# Fitting a nanobody to a Sphingomonas DUF4286 family protein

The site on this DUF4286 family protein from Sphingomonas poses a mixed chemical problem. Hydrophobic side chains on a helix and an adjoining loop lie among charged ones, so a binder must cover greasy surface without leaving buried charges unpaired.

Target sequence: MAKYQLLVVTNPVEGREDEYNDWYDNQHLADVIAMDGYTAAKRYTVTALMGDKPAGTYAAVYEMETEDPITAFESLGKAMDAGTMYISDAMDPVRLSVSLLTPIG

Starting nanobody: QVQLQESGGGLVQAGGSLRLSCAASGRTSSLYGMGWFRQAPGKEREFVAAVRLLLGSTYYADSVKGRFTISRDNAKNTVFLQMNSLKPEDTAVYYCAGLLLIFRVRSERYYPYWGKGTQVTVSS

Here is the predicted structure of the unmutated complex.
Amino acid sequence: MAKYQLLVVTNPVEGREDEYNDWYDNQHLADVIAMDGYTAAKRYTVTALMGDKPAGTYAAVYEMETEDPITAFESLGKAMDAGTMYISDAMDPVRLSVSLLTPIG
Amino acid sequence: QVQLQESGGGLVQAGGSLRLSCAASGRTSSLYGMGWFRQAPGKEREFVAAVRLLLGSTYYADSVKGRFTISRDNAKNTVFLQMNSLKPEDTAVYYCAGLLLIFRVRSERYYPYWGKGTQVTVSS
Repeated sequence: MAKYQLLVVTNPVEGREDEYNDWYDNQHLADVIAMDGYTAAKRYTVTALMGDKPAGTYAAVYEMETEDPITAFESLGKAMDAGTMYISDAMDPVRLSVSLLTPIG
Repeated sequence: QVQLQESGGGLVQAGGSLRLSCAASGRTSSLYGMGWFRQAPGKEREFVAAVRLLLGSTYYADSVKGRFTISRDNAKNTVFLQMNSLKPEDTAVYYCAGLLLIFRVRSERYYPYWGKGTQVTVSS
């Protein structure tokens, strides 16, 4: 199995940060790592030090073990659309970014 | 930001075909999906079709399944809607829309980017 990381930067909807963090911490991380190809997750706050502003102030890094990380990523969206993975309305649907990290070594 | 421009609308007889195109420009790498919505006079705007841009997965409203096909070009900057076996009920303004999220592909409120629309009129 090849190893990757998925870097997800998001923001709460204004005024709903507690709801967003509660959902993320107490439900969402577990839901993602229950999907095939995902093995662990950790959340971070983001402080912009230099360069362009990041897409958001919160980040989640997911550990992936899979032969096809793009399919594993798209499977999250499919589960969300099918209603089998709950996504809080407290997450900002516009200000976000997702990057696949591939180990160099 | 992303700009979307539709083309290919027009007048066609029932049973005929049209192909709509939507060209995306600007920061198109931010898009995870593109879709088509339509609005008939006096009705609410409704979902027609969408495609996820990474792997090309497609979604259709039940009313158009088997008649309409959404596709994309290799550069993922243009999507197409092939509309076959057109019915008078398909008469509407068709809007191209761009989606940043990996989900909610059928829900218009989650599409931040919209074209101006193109008129499709199907005569009986």

Numbering is sequential along each chain rather than following an antibody scheme. All structures and binding outcomes here are computed predictions, with no measurements behind them.

The nanobody initially meets the target helix around Phe73 with all three binding loops, CDR1 to CDR3, and CDR3 also reaches the target loop from Ile87 to Leu96. Each round mutates the best design so far and is compared with it.

## Round 1: methionine 34 to valine, leucine 101 to glycine, isoleucine 102 to proline, proline 112 to alanine

Q: Binder Met34 in CDR1 has no steady contact. In CDR3, Leu101 touches target Pro93 and Leu96, Ile102 touches target Phe73, Leu76, Gly77 and Met80, and Pro112 grazes target Val94. Do these mutations make the binder stick better?

A: Yes, predicted binding improves, and all four carry forward. Gly101 and Pro102 touch less than their predecessors and Val34 still has no steady contact, but binder Ala112 settles against target Val94, and binder Phe103 gains target Pro93 and Leu96. Glycine may make room while proline stiffens the loop, though no mutation can be credited alone.

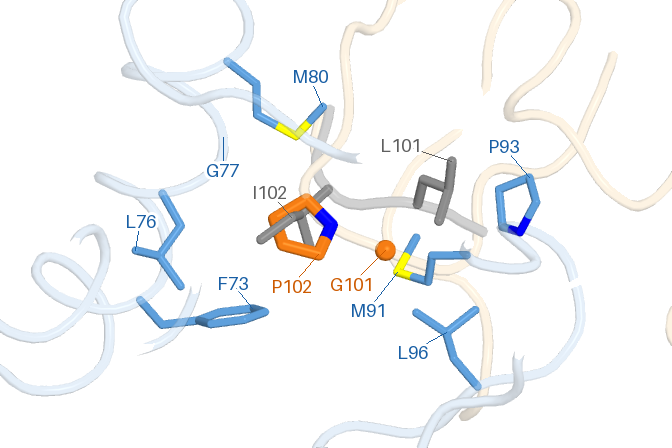
Isoleucine 102 to proline and leucine 101 to glycine near target Phe73, Leu76, Pro93 and Leu96, with old side chains gray, new ones orange and target residues blue. Only one of the repeated predictions is pictured each time, with dashes for its possible hydrogen bonds; a bond that most other predictions lack is treated as absent in the text.

## Round 2: serine 57 to threonine, proline 102 to glutamine, valine 105 to arginine, tyrosine 110 to histidine

Q: Binder Ser57 and Val105 graze target Glu74 and Asp81, respectively. Binder Pro102 touches target Phe73 and Leu76, and binder Tyr110 covers target Met80 and Pro93. Does this version bind better?

A: No, predicted binding declines steeply, and no reliable pose emerges. More polar side chains at 102 and 110 may suit their hydrophobic partners poorly.

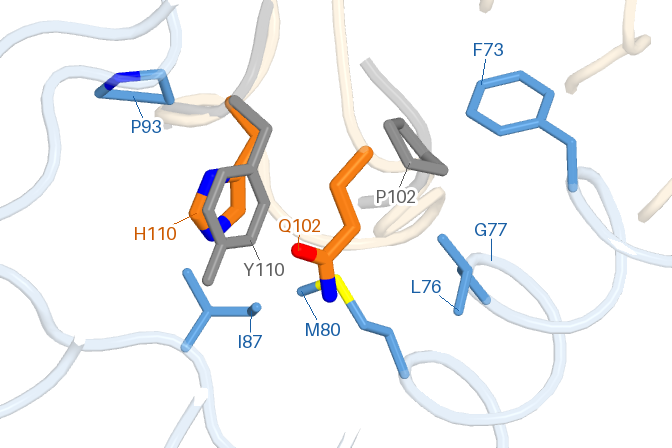
Proline 102 to glutamine and tyrosine 110 to histidine, laid onto the earlier design's pose, near target Phe73, Leu76, Met80 and Pro93.

## Round 3: tyrosine 110 to tryptophan

Q: Binder Tyr110 rests against target Met80 and Pro93. Which way does affinity move?

A: Upward, in the prediction, and Trp110 is kept. It retains both contacts and adds target Ile87, so its broader ring probably covers this hydrophobic patch more fully.

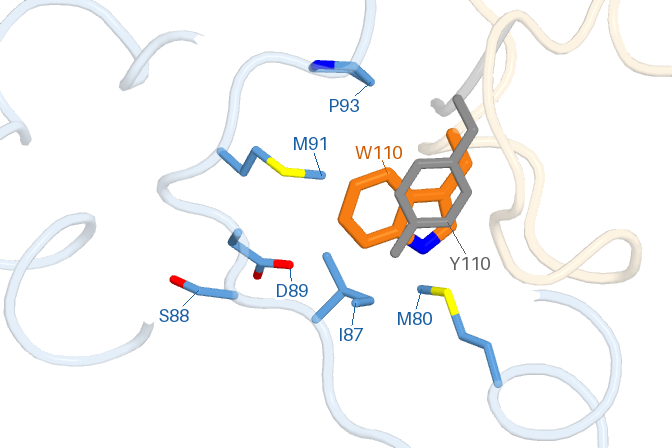
Tyrosine 110 to tryptophan near target Met80, Ile87 and Pro93.

## Round 4: phenylalanine 103 to methionine

Q: Binder Phe103 nestles among target Met80, Met91, Pro93 and Leu96. Is the variant a stronger or weaker candidate?

A: Weaker, the modelling suggests. Met103 retains only target Met91. A flexible chain probably fills this space less well than a flat ring.

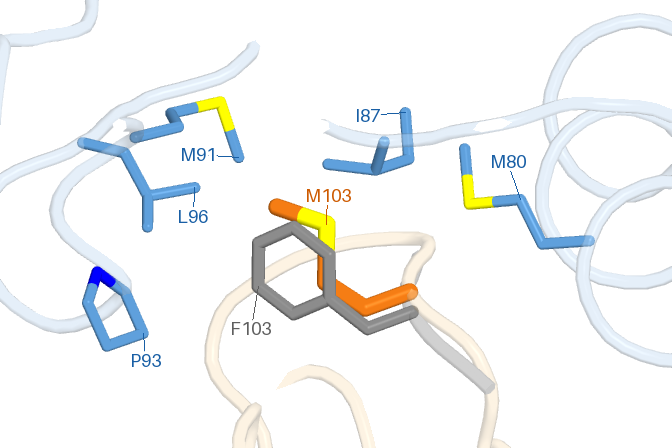
Phenylalanine 103 to methionine near target Met80, Met91, Pro93 and Leu96.

## Round 5: tyrosine 32 to isoleucine, arginine 52 to valine, phenylalanine 103 to valine, arginine 109 to serine

Q: Binder Tyr32 touches target Phe73 and hydrogen-bonds to Glu74. Binder Arg52 and Arg109 form salt bridges with target Asp81 and Asp89, respectively, and binder Phe103 fills the hydrophobic patch. Are these mutations likely to harm binding?

A: Yes, severe harm is predicted, with no dependable pose. Losing both charge pairs and both rings offers several possible causes.

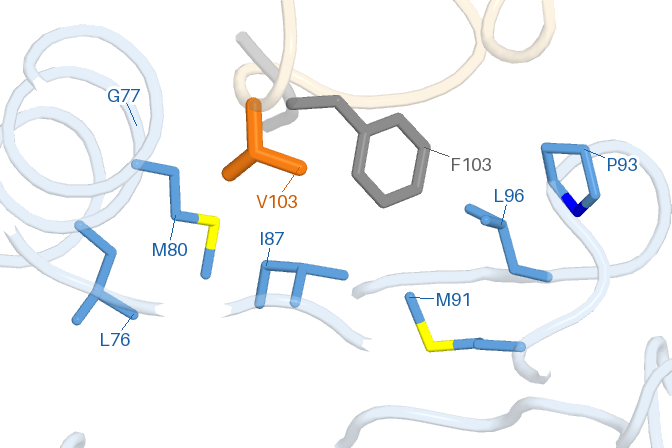
Phenylalanine 103 to valine near target Met80, Met91, Pro93 and Leu96.

## Round 6: arginine 52 to lysine, tyrosine 59 to valine, leucine 100 to asparagine, glycine 101 to alanine

Q: Besides its salt bridge, binder Arg52 touches target Glu74 and hydrogen-bonds to the target Gly77 backbone. Binder Tyr59 grazes target Lys78 and Asp81, binder Leu100 touches target Val94, and binder Gly101 brushes target Leu96. Claim: this variant binds better. Agree or disagree?

A: Disagree; it is predicted to bind far worse. Binder Asn100 bonds to the target Val94 backbone and, like Ala101, touches target Leu96. Lys52 keeps only the salt bridge, hinting that charge alone cannot replace arginine, though the other mutations may contribute.

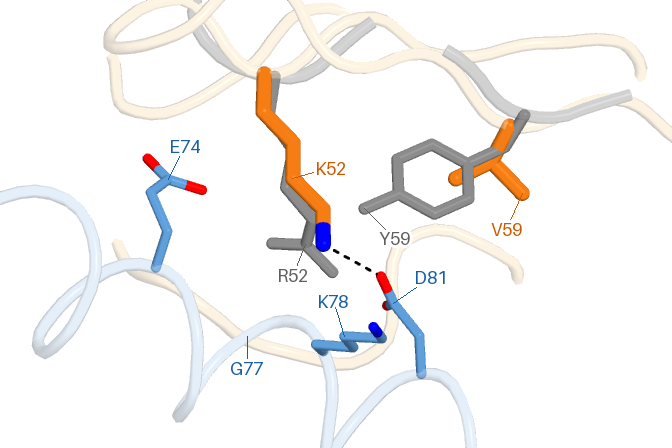
Arginine 52 to lysine and tyrosine 59 to valine near target Glu74, Gly77, Lys78 and Asp81.

## Round 7: arginine 52 to tyrosine

Q: Binder Arg52 in CDR2 spans target Glu74, Gly77 and Asp81. Does tyrosine make the binder stick better?

A: No, predicted binding is much worse. Tyr52 touches only target Glu74. The salt bridge and backbone hydrogen bond vanish, suggesting that arginine's charged, forked tip anchors this loop.

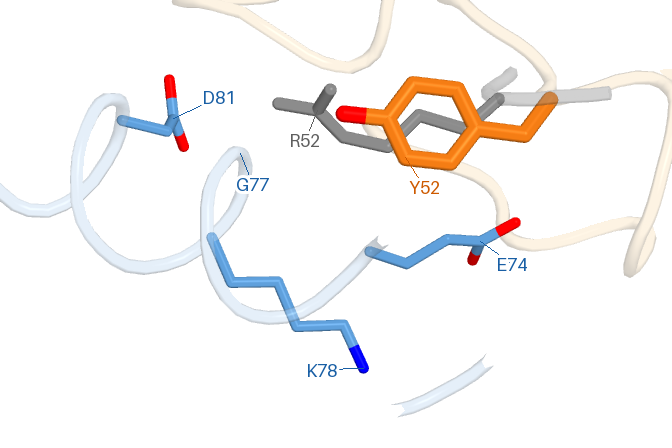
Arginine 52 to tyrosine near target Glu74, Gly77 and Asp81.

## Round 8: serine 57 to glutamine, leucine 100 to proline, phenylalanine 103 to threonine, tyrosine 113 to arginine

Q: Binder Ser57 grazes target Glu74 and Lys78, binder Leu100 touches target Val94, and binder Tyr113 brushes it. Binder Phe103 reaches from target Met80 to Leu96. Does this version improve on the best design so far?

A: No, computed binding declines. Gln57 meets target Lys78, Pro100 keeps target Val94, and Arg113 makes no steady contact. Thr103 touches target Met80 and Ile87 but loses Met91, Pro93 and Leu96, a plausible cause.

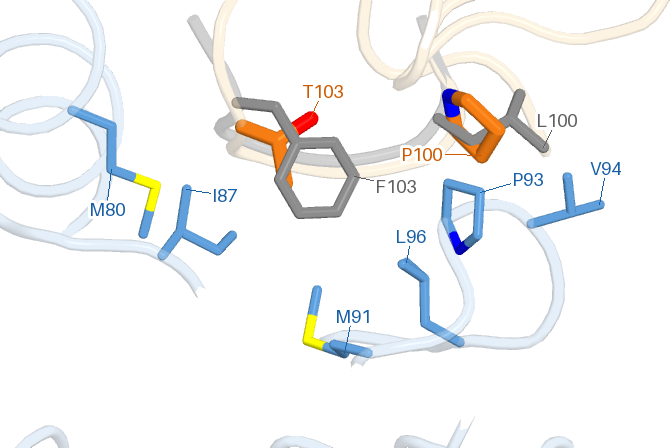
Phenylalanine 103 to threonine and leucine 100 to proline near target Met80, Ile87, Pro93 and Val94.

## Round 9: leucine 55 to tyrosine, tyrosine 59 to serine, leucine 100 to serine, phenylalanine 103 to glycine

Q: Binder Leu55 in CDR2 lies against target Ile70, Thr71 and Glu74. Binder Tyr59 grazes target Lys78 and Asp81, while binder Leu100 and Phe103 cover the target loop. Where does affinity go?

A: Sharply downward, by prediction, and the pose shifts. Tyr55 loses target Thr71, Ser59 has no steady contact, and Ser100 bonds to the target Val94 backbone. Gly103 leaves the hydrophobic patch largely uncovered, which may help unseat the binder.

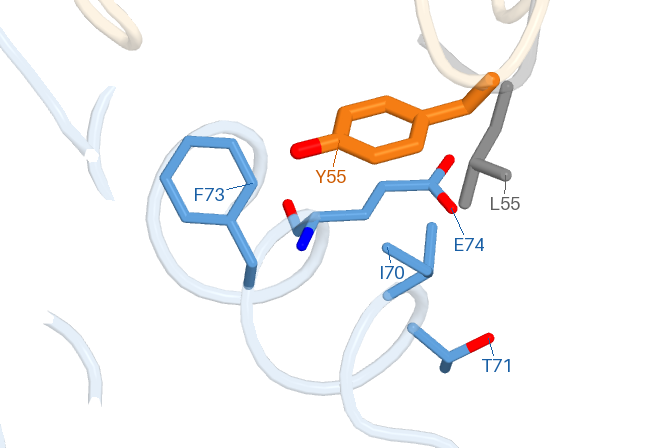
Leucine 55 to tyrosine near target Ile70, Thr71 and Glu74.

## Round 10: tyrosine 32 to arginine, leucine 54 to methionine, leucine 55 to tyrosine, glycine 101 to tyrosine

Q: Binder Tyr32 and Leu54 share target Phe73, binder Leu55 sits by target Ile70, and binder Gly101 brushes target Leu96. Is this candidate stronger or weaker?

A: Far weaker, it is predicted, and no trustworthy pose forms. Added bulk may crowd the interface, but the cause cannot be isolated.

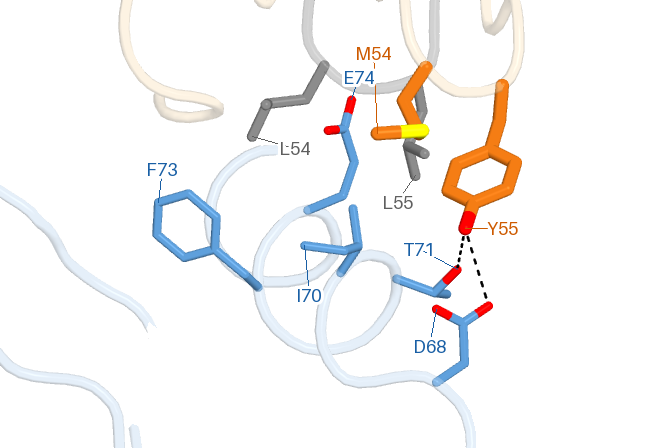
Leucine 55 to tyrosine and leucine 54 to methionine near target Ile70, Thr71, Phe73 and Glu74.

## Round 11: leucine 55 to phenylalanine

Q: Binder Leu55 touches target Ile70, Thr71 and Glu74. Is phenylalanine likely to be harmful?

A: Yes, it is predicted to be very harmful. Phe55 touches the same residues, so its contacts do not explain the drop. A rigid ring may fit this part of the helix less comfortably.

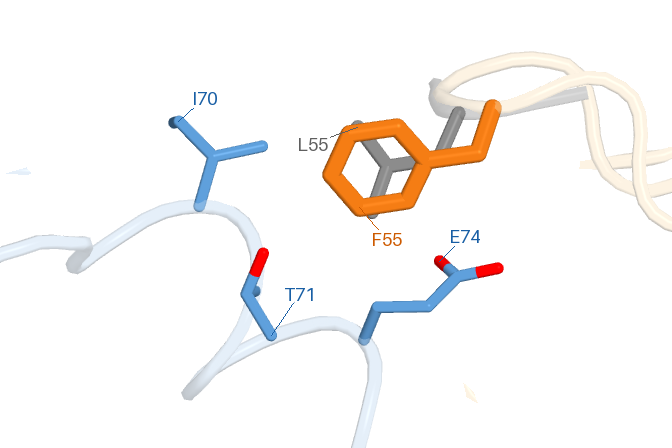
Leucine 55 to phenylalanine near target Ile70, Thr71 and Glu74.

## Round 12: proline 102 to serine

Q: Binder Pro102 leans on target Phe73. Claim: serine binds better. Agree or disagree?

A: Disagree; modelled binding is far worse. Ser102 keeps that contact and even hydrogen-bonds to the target Gly77 backbone. The bond apparently cannot repay the loss of proline's nonpolar ring and backbone restraint.

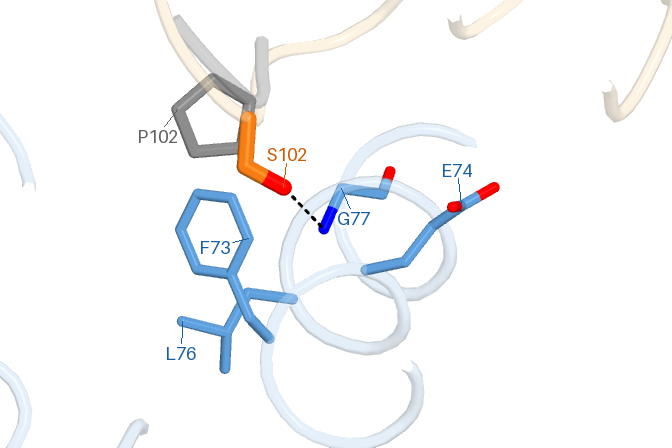
Proline 102 to serine near target Phe73 and Gly77.

## Round 13: phenylalanine 103 to leucine

Q: Binder Phe103 contacts target Met80, Met91, Pro93 and Leu96. Does leucine make the binder stick better?

A: No, predicted binding worsens. Leu103 touches only target Ile87 and Met91. As with methionine, hydrophobicity seems insufficient without the ring's shape and reach.

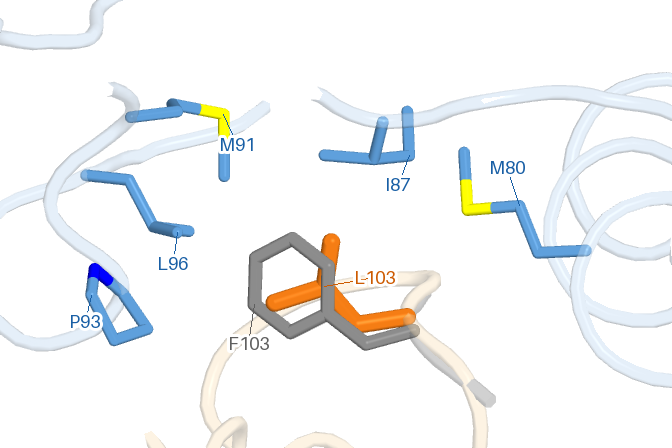
Phenylalanine 103 to leucine near target Ile87, Met91, Pro93 and Leu96.

## Round 14: tyrosine 32 to proline, tyrosine 59 to asparagine, leucine 100 to isoleucine, glycine 101 to isoleucine

Q: Binder Tyr32 engages target Phe73 and Glu74, and binder Tyr59 grazes target Lys78 and Asp81. Binder Leu100 and Gly101 lie by target Val94 and Leu96. Does this version bind better?

A: No, predicted binding falls steeply, leaving no reliable pose. Losing the Tyr32 ring or crowding position 101 could each be responsible.

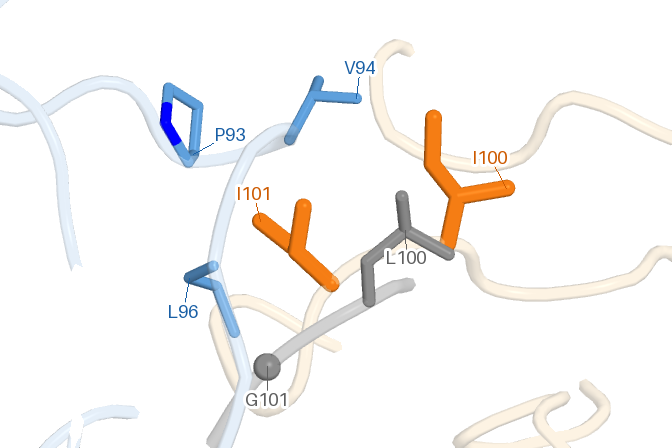
Leucine 100 to isoleucine and glycine 101 to isoleucine near target Pro93, Val94 and Leu96.

## Round 15: leucine 54 to arginine

Q: Binder Leu54 in CDR2 rests on target Phe73. Which way does affinity move?

A: Far downward, in the prediction, with no dependable pose. Although target Glu74 is nearby, a long charged side chain probably suits this hydrophobic contact poorly.

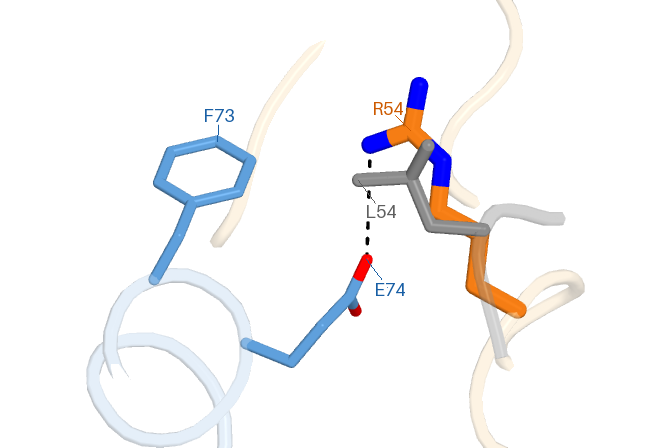
Leucine 54 to arginine near target Phe73 and Glu74.

## Round 16: tryptophan 110 to phenylalanine

Q: Binder Trp110 covers target Met80, Ile87 and Pro93. Is the variant stronger or weaker?

A: Weaker, by prediction. Phe110 retains only target Ile87. Together with tyrosine's result, this suggests that a single ring is too small to span the patch.

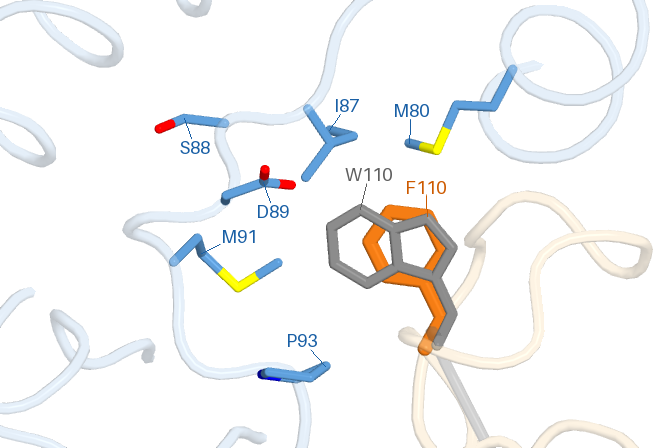
Tryptophan 110 to phenylalanine near target Met80, Ile87 and Pro93.

## Round 17: arginine 104 to proline

Q: Binder Arg104 in CDR3 lies against target Met80 and Asp81. Is proline likely to be harmful?

A: No, it is predicted to be beneficial, and it carries forward. Pro104 touches target Met80 and Ile87, while binder Trp110 trades target Met80 for Ser88 and Asp89. The arginine forms no salt bridge in the preceding design, so a nonpolar ring that steadies the loop probably costs little.

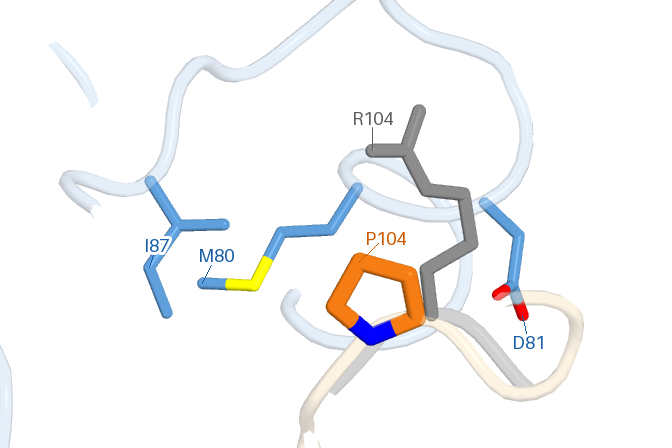
Arginine 104 to proline near target Met80, Asp81 and Ile87.

## Round 18: arginine 52 to glutamine, leucine 100 to phenylalanine, proline 104 to asparagine, alanine 112 to threonine

Q: Binder Arg52 bonds to target Gly77 and Asp81, binder Pro104 touches target Met80 and Ile87, and binder Leu100 and Ala112 share target Val94. Claim: this variant binds better. Agree or disagree?

A: Disagree; predicted binding is much worse. Phe100 and Thr112 keep target Val94, but Asn104 loses target Ile87 and Gln52 merely grazes target Glu74. Losing the arginine is a likely contributor, even though binder Arg106 now pairs with target Asp81.

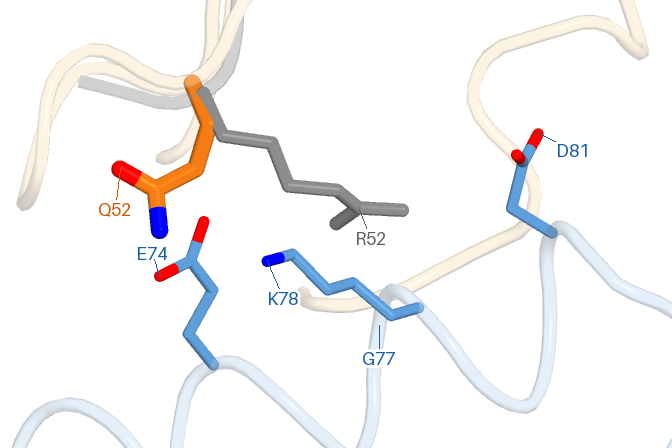
Arginine 52 to glutamine near target Glu74, Gly77 and Asp81.

## Round 19: leucine 100 to asparagine

Q: Binder Leu100 touches target Val94. Does asparagine make the binder stick better?

A: No, predicted binding stays roughly where it is, and leucine remains. Asn100 hydrogen-bonds to the target Val94 backbone, apparently an even trade for the hydrophobic contact. This suggests that the drop in round 6 comes from the other mutations.

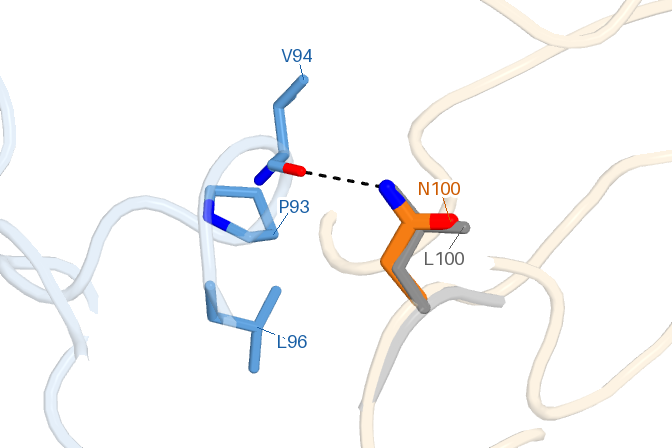
Leucine 100 to asparagine near target Pro93, Val94 and Leu96.

## The resulting design

The best design overall comes from round 17 and carries Val34, Gly101, Pro102, Pro104, Trp110 and Ala112. It is predicted to bind far better than the starting nanobody, with a confidently modelled interface.

Final sequence: QVQLQESGGGLVQAGGSLRLSCAASGRTSSLYGVGWFRQAPGKEREFVAAVRLLLGSTYYADSVKGRFTISRDNAKNTVFLQMNSLKPEDTAVYYCAGLLGPFPVRSERWYAYWGKGTQVTVSS

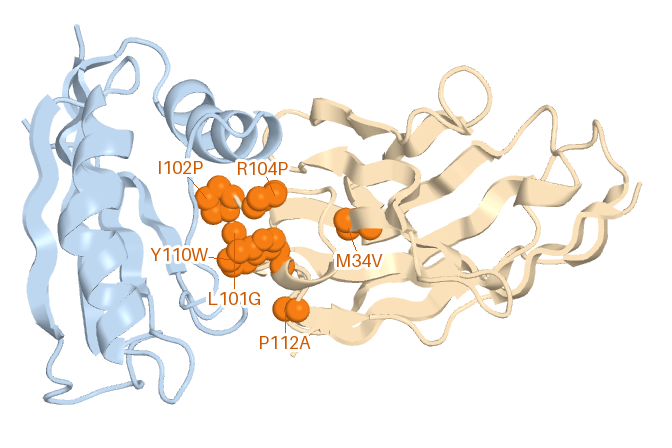
The final complex, with the target pale blue, the binder pale orange and side chains that differ from the start as orange spheres.

## What this target wants

Along the target helix, the predictions favor binder Arg52, which pairs with target Asp81 and bonds to the Gly77 backbone, and leucines at binder 54 and 55 against target Phe73 and Ile70. Binder Tyr32 also touches target Phe73, though it is never tested alone.

In CDR3, they favor phenylalanine at 103 and tryptophan at 110 over the target's hydrophobic loop around Ile87, Met91 and Pro93. Prolines at binder 102 and 104 supply compact nonpolar contacts and probably rigidity. Binder position 100 accepts either leucine or asparagine.

The predictions argue against replacing binder Arg52, placing charge at 54 or an aromatic ring at 55, putting a polar side chain at 102, or shrinking the rings at 103 and 110.